Researcher: Which surface of the target, a Leptolyngbya amidohydrolase, does this minibinder cover?

Target: MPVLIMISGIFFIHNFPKDSIPVLDLRDCIVLEGPELIPHRCSRFVVEGDVVQRMDLQEPCGAIAHGSLVIMPGMYNSHTHMGDSCLPDGATDTGGYLKVGLPADLVVLNFHQPHLRASQHILASILTRVTPADVLLTLRQGTVLYQAEEFGMN

Starting binder: SNYSEKELEEIIEFTDEVLKYGKDLSKKEILKKAKESLKFVEEDIKETGDEDDRVIVGLYDKKTKILRLYNLTLKEFRERLKFLIKKLEQ

Modeller: Mainly an exposed strand edge. Binder residues 65 to 69 pair backbone to backbone with target Val23, Asp25 and Arg27, with hydrophobic target residues such as Phe16 and Leu26 alongside. All structures and outcomes here are computed, so experiments could disagree.

Researcher: Are K65G and L69F likely to make the binder stickier?

Modeller: No, likely far less sticky. Both sit in the pairing strand, where binder Leu69 touches target Phe12, Leu26 and Leu69. No reliable pose emerges; glycine may loosen the strand, or phenylalanine may crowd it.

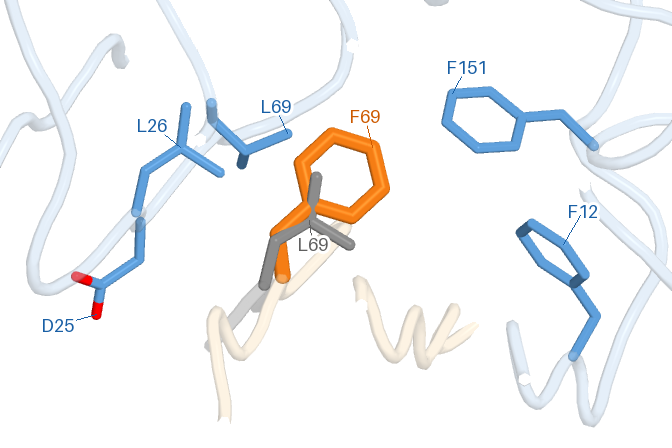
L69F near target Phe12, Leu26 and Leu69, with the old side chain gray, the new orange and target residues blue. Only one of the repeated predictions is pictured each time, with dashes for its possible hydrogen bonds; the text follows the consensus of the predictions, so the two can differ.

Researcher: Say whether Y60Q raises binding.

Modeller: It doesn't; predicted binding falls sharply. Tyr60, in the binder's first strand, rests against target Phe16. With glutamine the placement becomes uncertain, suggesting that the aromatic ring matters.

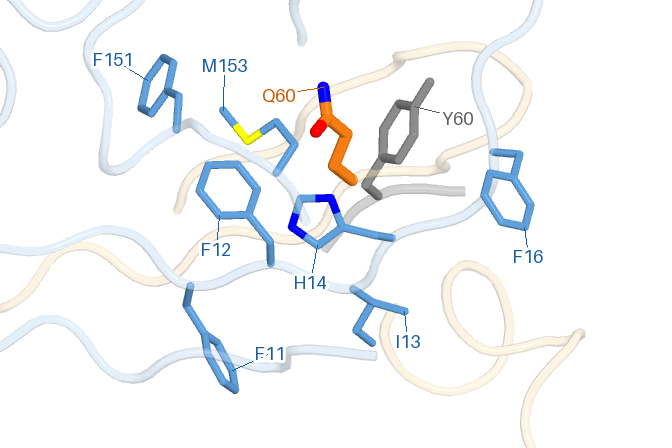
Y60Q near target His14 and Phe16.

Researcher: Do G22Y, D53H and L69M improve recognition?

Modeller: No; modelled recognition is about the same, so the parent stays. In a shifted pose, the binder's helix residue Tyr22 reaches target Val3 and Leu4, and Met69 moves to target Ile13, Pro22 and Leu24. Binder loop position 53 loses its salt bridge to target Arg117. Gains and losses may cancel.

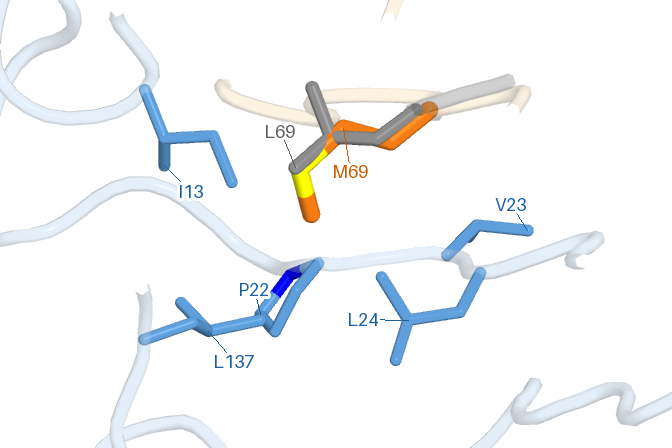
L69M near target Ile13, Pro22 and Leu24, with the old binder laid onto the new pose.

Researcher: How does the candidate with E13K, L59V and L67F stack up against the parent?

Modeller: Behind it in predicted binding, with no dependable pose. Lysine puts a positive charge where binder Glu13 pairs with target Arg27, and phenylalanine enlarges Leu67, which fits against target Phe16 and Leu24. Binder Leu59 only grazes the target. No single replacement can be blamed.

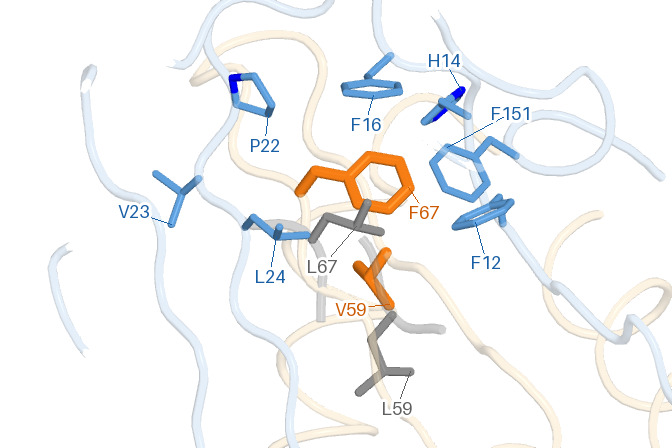
L67F and L59V near target Phe12, Phe16 and Leu24.

Researcher: Should I expect Y60T and L69H to boost binding?

Modeller: No, expect a steep decline. The binder loses its ring against target Phe16 and puts polar histidine by target Phe12 and Leu26. Both changes plausibly weaken hydrophobic packing, and the docking is unresolved.

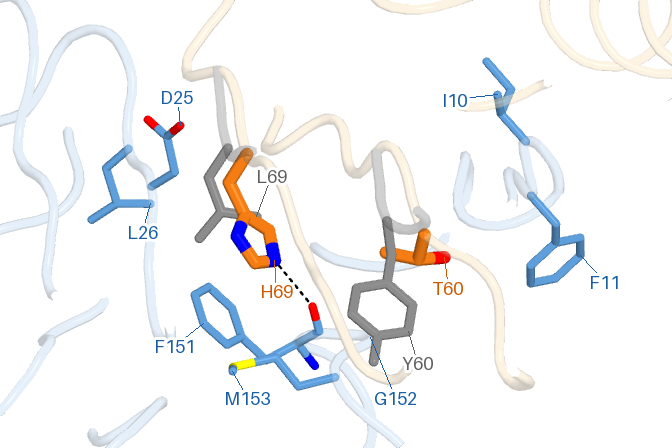
L69H and Y60T near target Phe11, Leu26 and Phe151.

Researcher: Are F14I and K65V likely to make it stickier?

Modeller: No, likely less sticky, and without a trustworthy pose. The binder's helix residue Phe14 has no steady target contact, and Lys65 bonds to target Val23 through backbone, which valine also has. The contacts leave this unexplained.

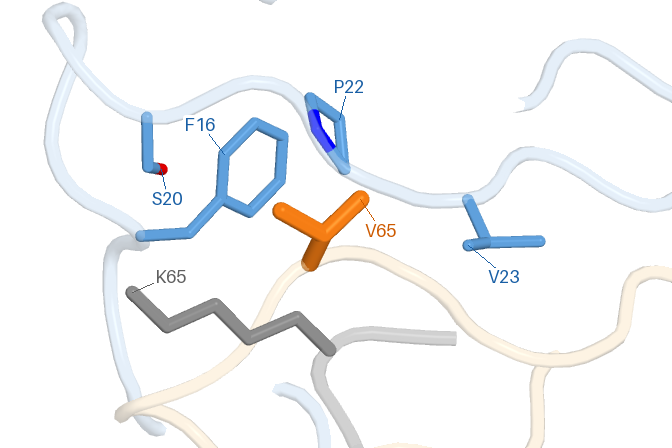
K65V near target Pro22 and Val23, with the variant laid onto the earlier pose.

Researcher: Say whether D53L and N71K raise binding.

Modeller: They don't; computed binding drops heavily, and no clear arrangement appears. Leucine cannot keep the salt bridge to target Arg117, and lysine may be too long to copy binder Asn71's hydrogen bonds to target Asp28 and His112.

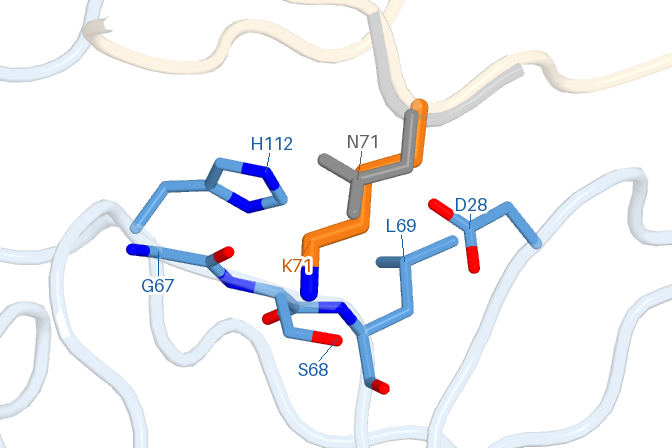
N71K near target Asp28 and His112, with the variant laid onto the earlier pose.

Researcher: Does R68E improve recognition?

Modeller: No, predicted recognition worsens greatly. Arg68, in the binder's pairing strand, forms a salt bridge with target Asp25 but lies near target Arg27 and Arg44. Glutamate might suit those arginines, yet the pose becomes doubtful, perhaps because Asp25 repels it.

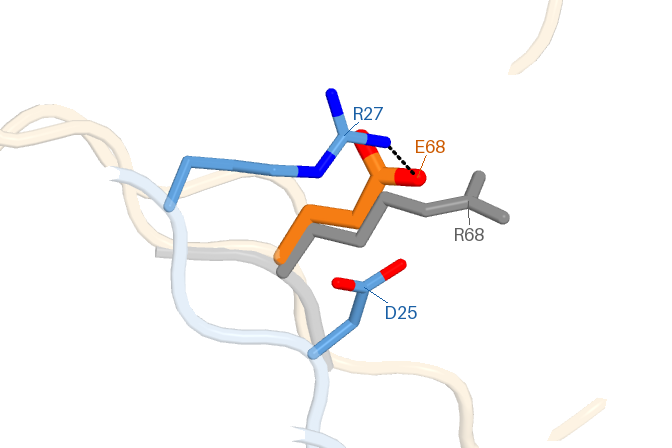
R68E beside target Asp25 and Arg27.

Researcher: How does the candidate with D44E, D53S and R68V stack up?

Modeller: Ahead in predicted binding, so it becomes the parent. Binder Val68 still lies against target Asp25 and Arg27; being neutral and strand-friendly, it may suit these mixed charges. Binder Glu44 reaches target Met6, and Ser53 gives up the salt bridge to target Arg117, which binder Asp50 takes over. The pose shifts, and the credit cannot be divided.

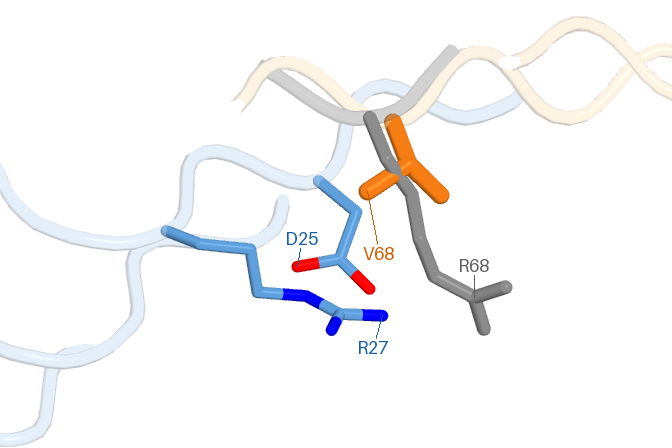
R68V beside target Asp25 and Arg27.

Researcher: Should I expect Y60F to boost binding?

Modeller: No, expect a decline. Binder Tyr60 now spans the target loop from His14 to Pro17, whereas phenylalanine keeps only Phe16 as the pose shifts. The hydroxyl apparently matters along with the ring.

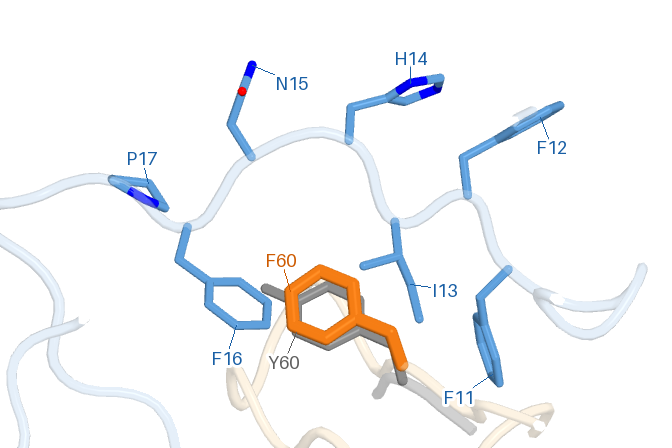
Y60F by the target loop from His14 to Pro17.

Researcher: Is S53N likely to make the binder stickier?

Modeller: Yes, likely much stickier, and this is the new parent. Serine only brushes target His66 and Arg117; the longer asparagine rests against Arg117 and hydrogen-bonds to it, a plausible source of the gain. Binder Asp50 loses its salt bridge, while binder Leu67 and Leu69 gain contact with target Phe12.

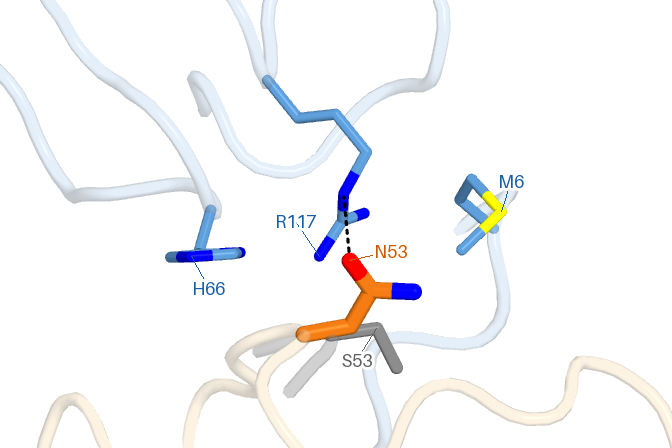
S53N near target His66 and Arg117.

Researcher: Say whether L59W raises binding.

Modeller: It doesn't; modelled binding falls a long way. Binder Leu59 skims target Phe11 to Ile13. Tryptophan presses against Phe11, but binder Asp24 and Leu25 lose target His14, so its bulk may displace neighbouring contacts.

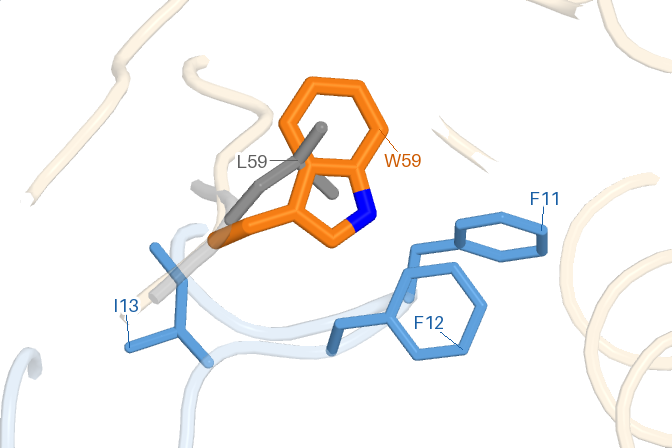
L59W near target Phe11, Phe12 and Ile13.

Researcher: Do R54T and N71K improve recognition?

Modeller: No, predicted recognition is far worse, with no convincing pose. Binder Arg54 forms a salt bridge with target Asp28 and lies along target His66 and Gly67, a reach threonine lacks. Binder Asn71's hydrogen bonds are also at risk, though lysine is never tested alone.

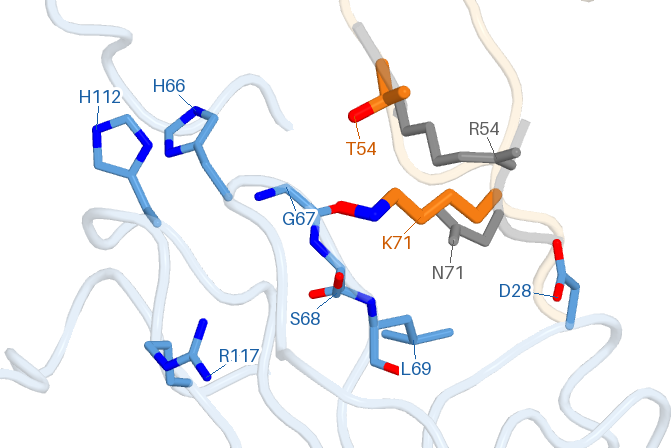
R54T and N71K near target Asp28, His66 and His112.

Researcher: How does I66M stack up against the parent?

Modeller: Far behind in computed binding. Both side chains touch target Val23, but the pose shifts. Despite new contacts elsewhere, binder Gly58 loses its backbone bond to target Phe11, and contacts with target His14 go. Branched isoleucine may steady the strand better than flexible methionine.

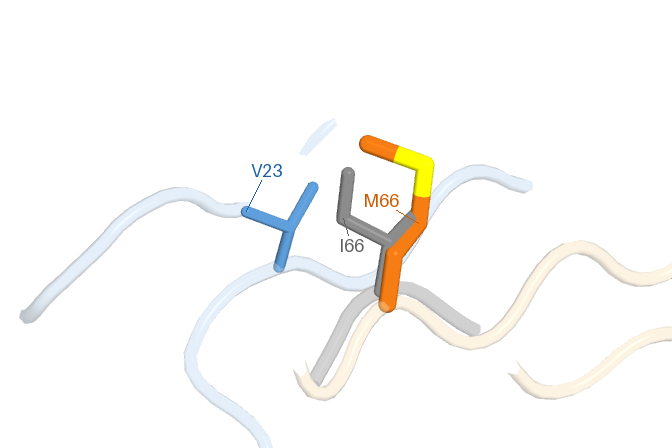
I66M beside target Val23.

Researcher: Should I expect D24E, S37A and K62V to boost binding?

Modeller: No, expect a decline. Binder loop residues Glu24 and Val62 still touch target His14, but Asp24's hydrogen bond to it is gone. Binder Ala37 settles against target Phe11, while binder Leu69 loses target Phe12. Those losses may outweigh the new packing.

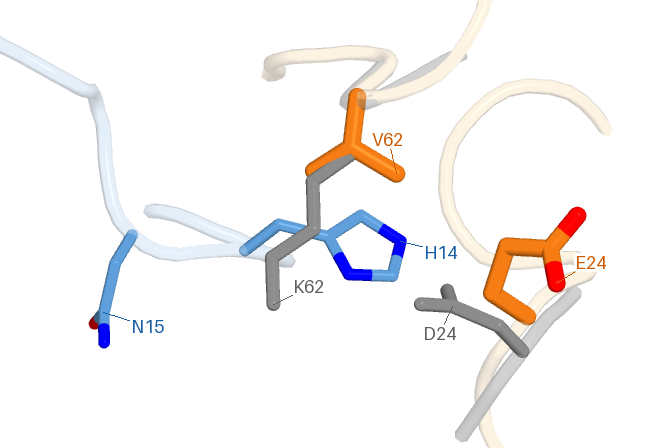
K62V and D24E near target His14 and Asn15.

Researcher: Are F40Y and I56T likely to make it stickier?

Modeller: Yes, likely stickier, so both are kept. Thr56, in the binder's first strand, retains isoleucine's contacts with target Ile10 and Leu69, adding hydrogen bonds to target His112 and backbone pairing with target Phe11. Binder helix position 40 leaves target Ile7 and just grazes Phe11, and binder Arg54's salt bridge goes. Threonine seems to suit this partly polar spot, but its effect isn't isolated.

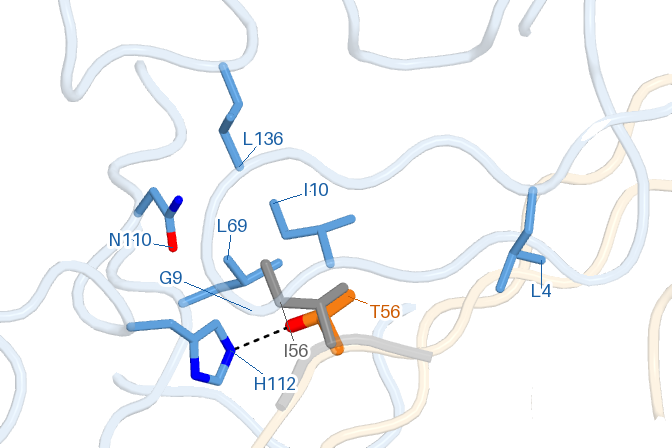
I56T near target Ile10, Leu69 and His112.

Researcher: Which design is best overall?

Modeller: That last candidate, carrying F40Y, D44E, D53N, I56T and R68V. It is predicted to bind far better than the start, with a confidently modelled interface.

Final binder: SNYSEKELEEIIEFTDEVLKYGKDLSKKEILKKAKESLKYVEEEIKETGDEDNRVTVGLYDKKTKILVLYNLTLKEFRERLKFLIKKLEQ

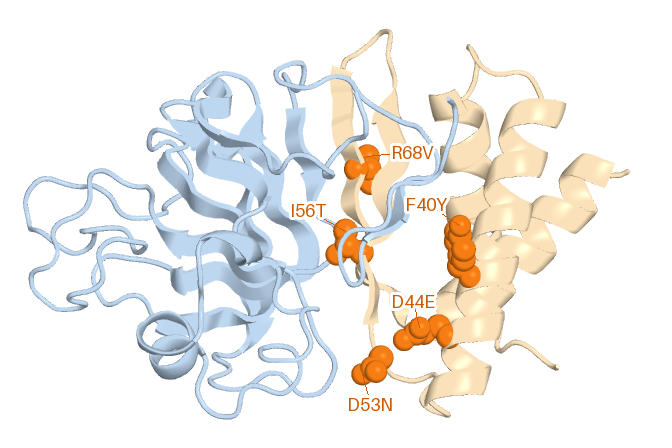
The final complex, with the target pale blue, the binder pale orange and side chains that differ from the start as orange spheres.

Researcher: What does this target want from a binder?

Modeller: The predictions favor two paired strands: binder residues 56 to 58 along target Gly9 to Ile13, and 65 to 69 along target Val23 to Arg27. On the binder, they favor Tyr60 against target Phe16 and Pro17, branched Ile66 on target Val23, and leucines at 67 and 69 for hydrophobic packing. At the polar edges, the best design has Glu17 and neutral Val68 by target Arg27, Asn53 by target Arg117, Thr56 by target His112 and Asn71 by target Asp28. The predictions argue against tryptophan at binder position 59, methionine at 66, glutamate at 68, and losing either the ring or the hydroxyl at 60.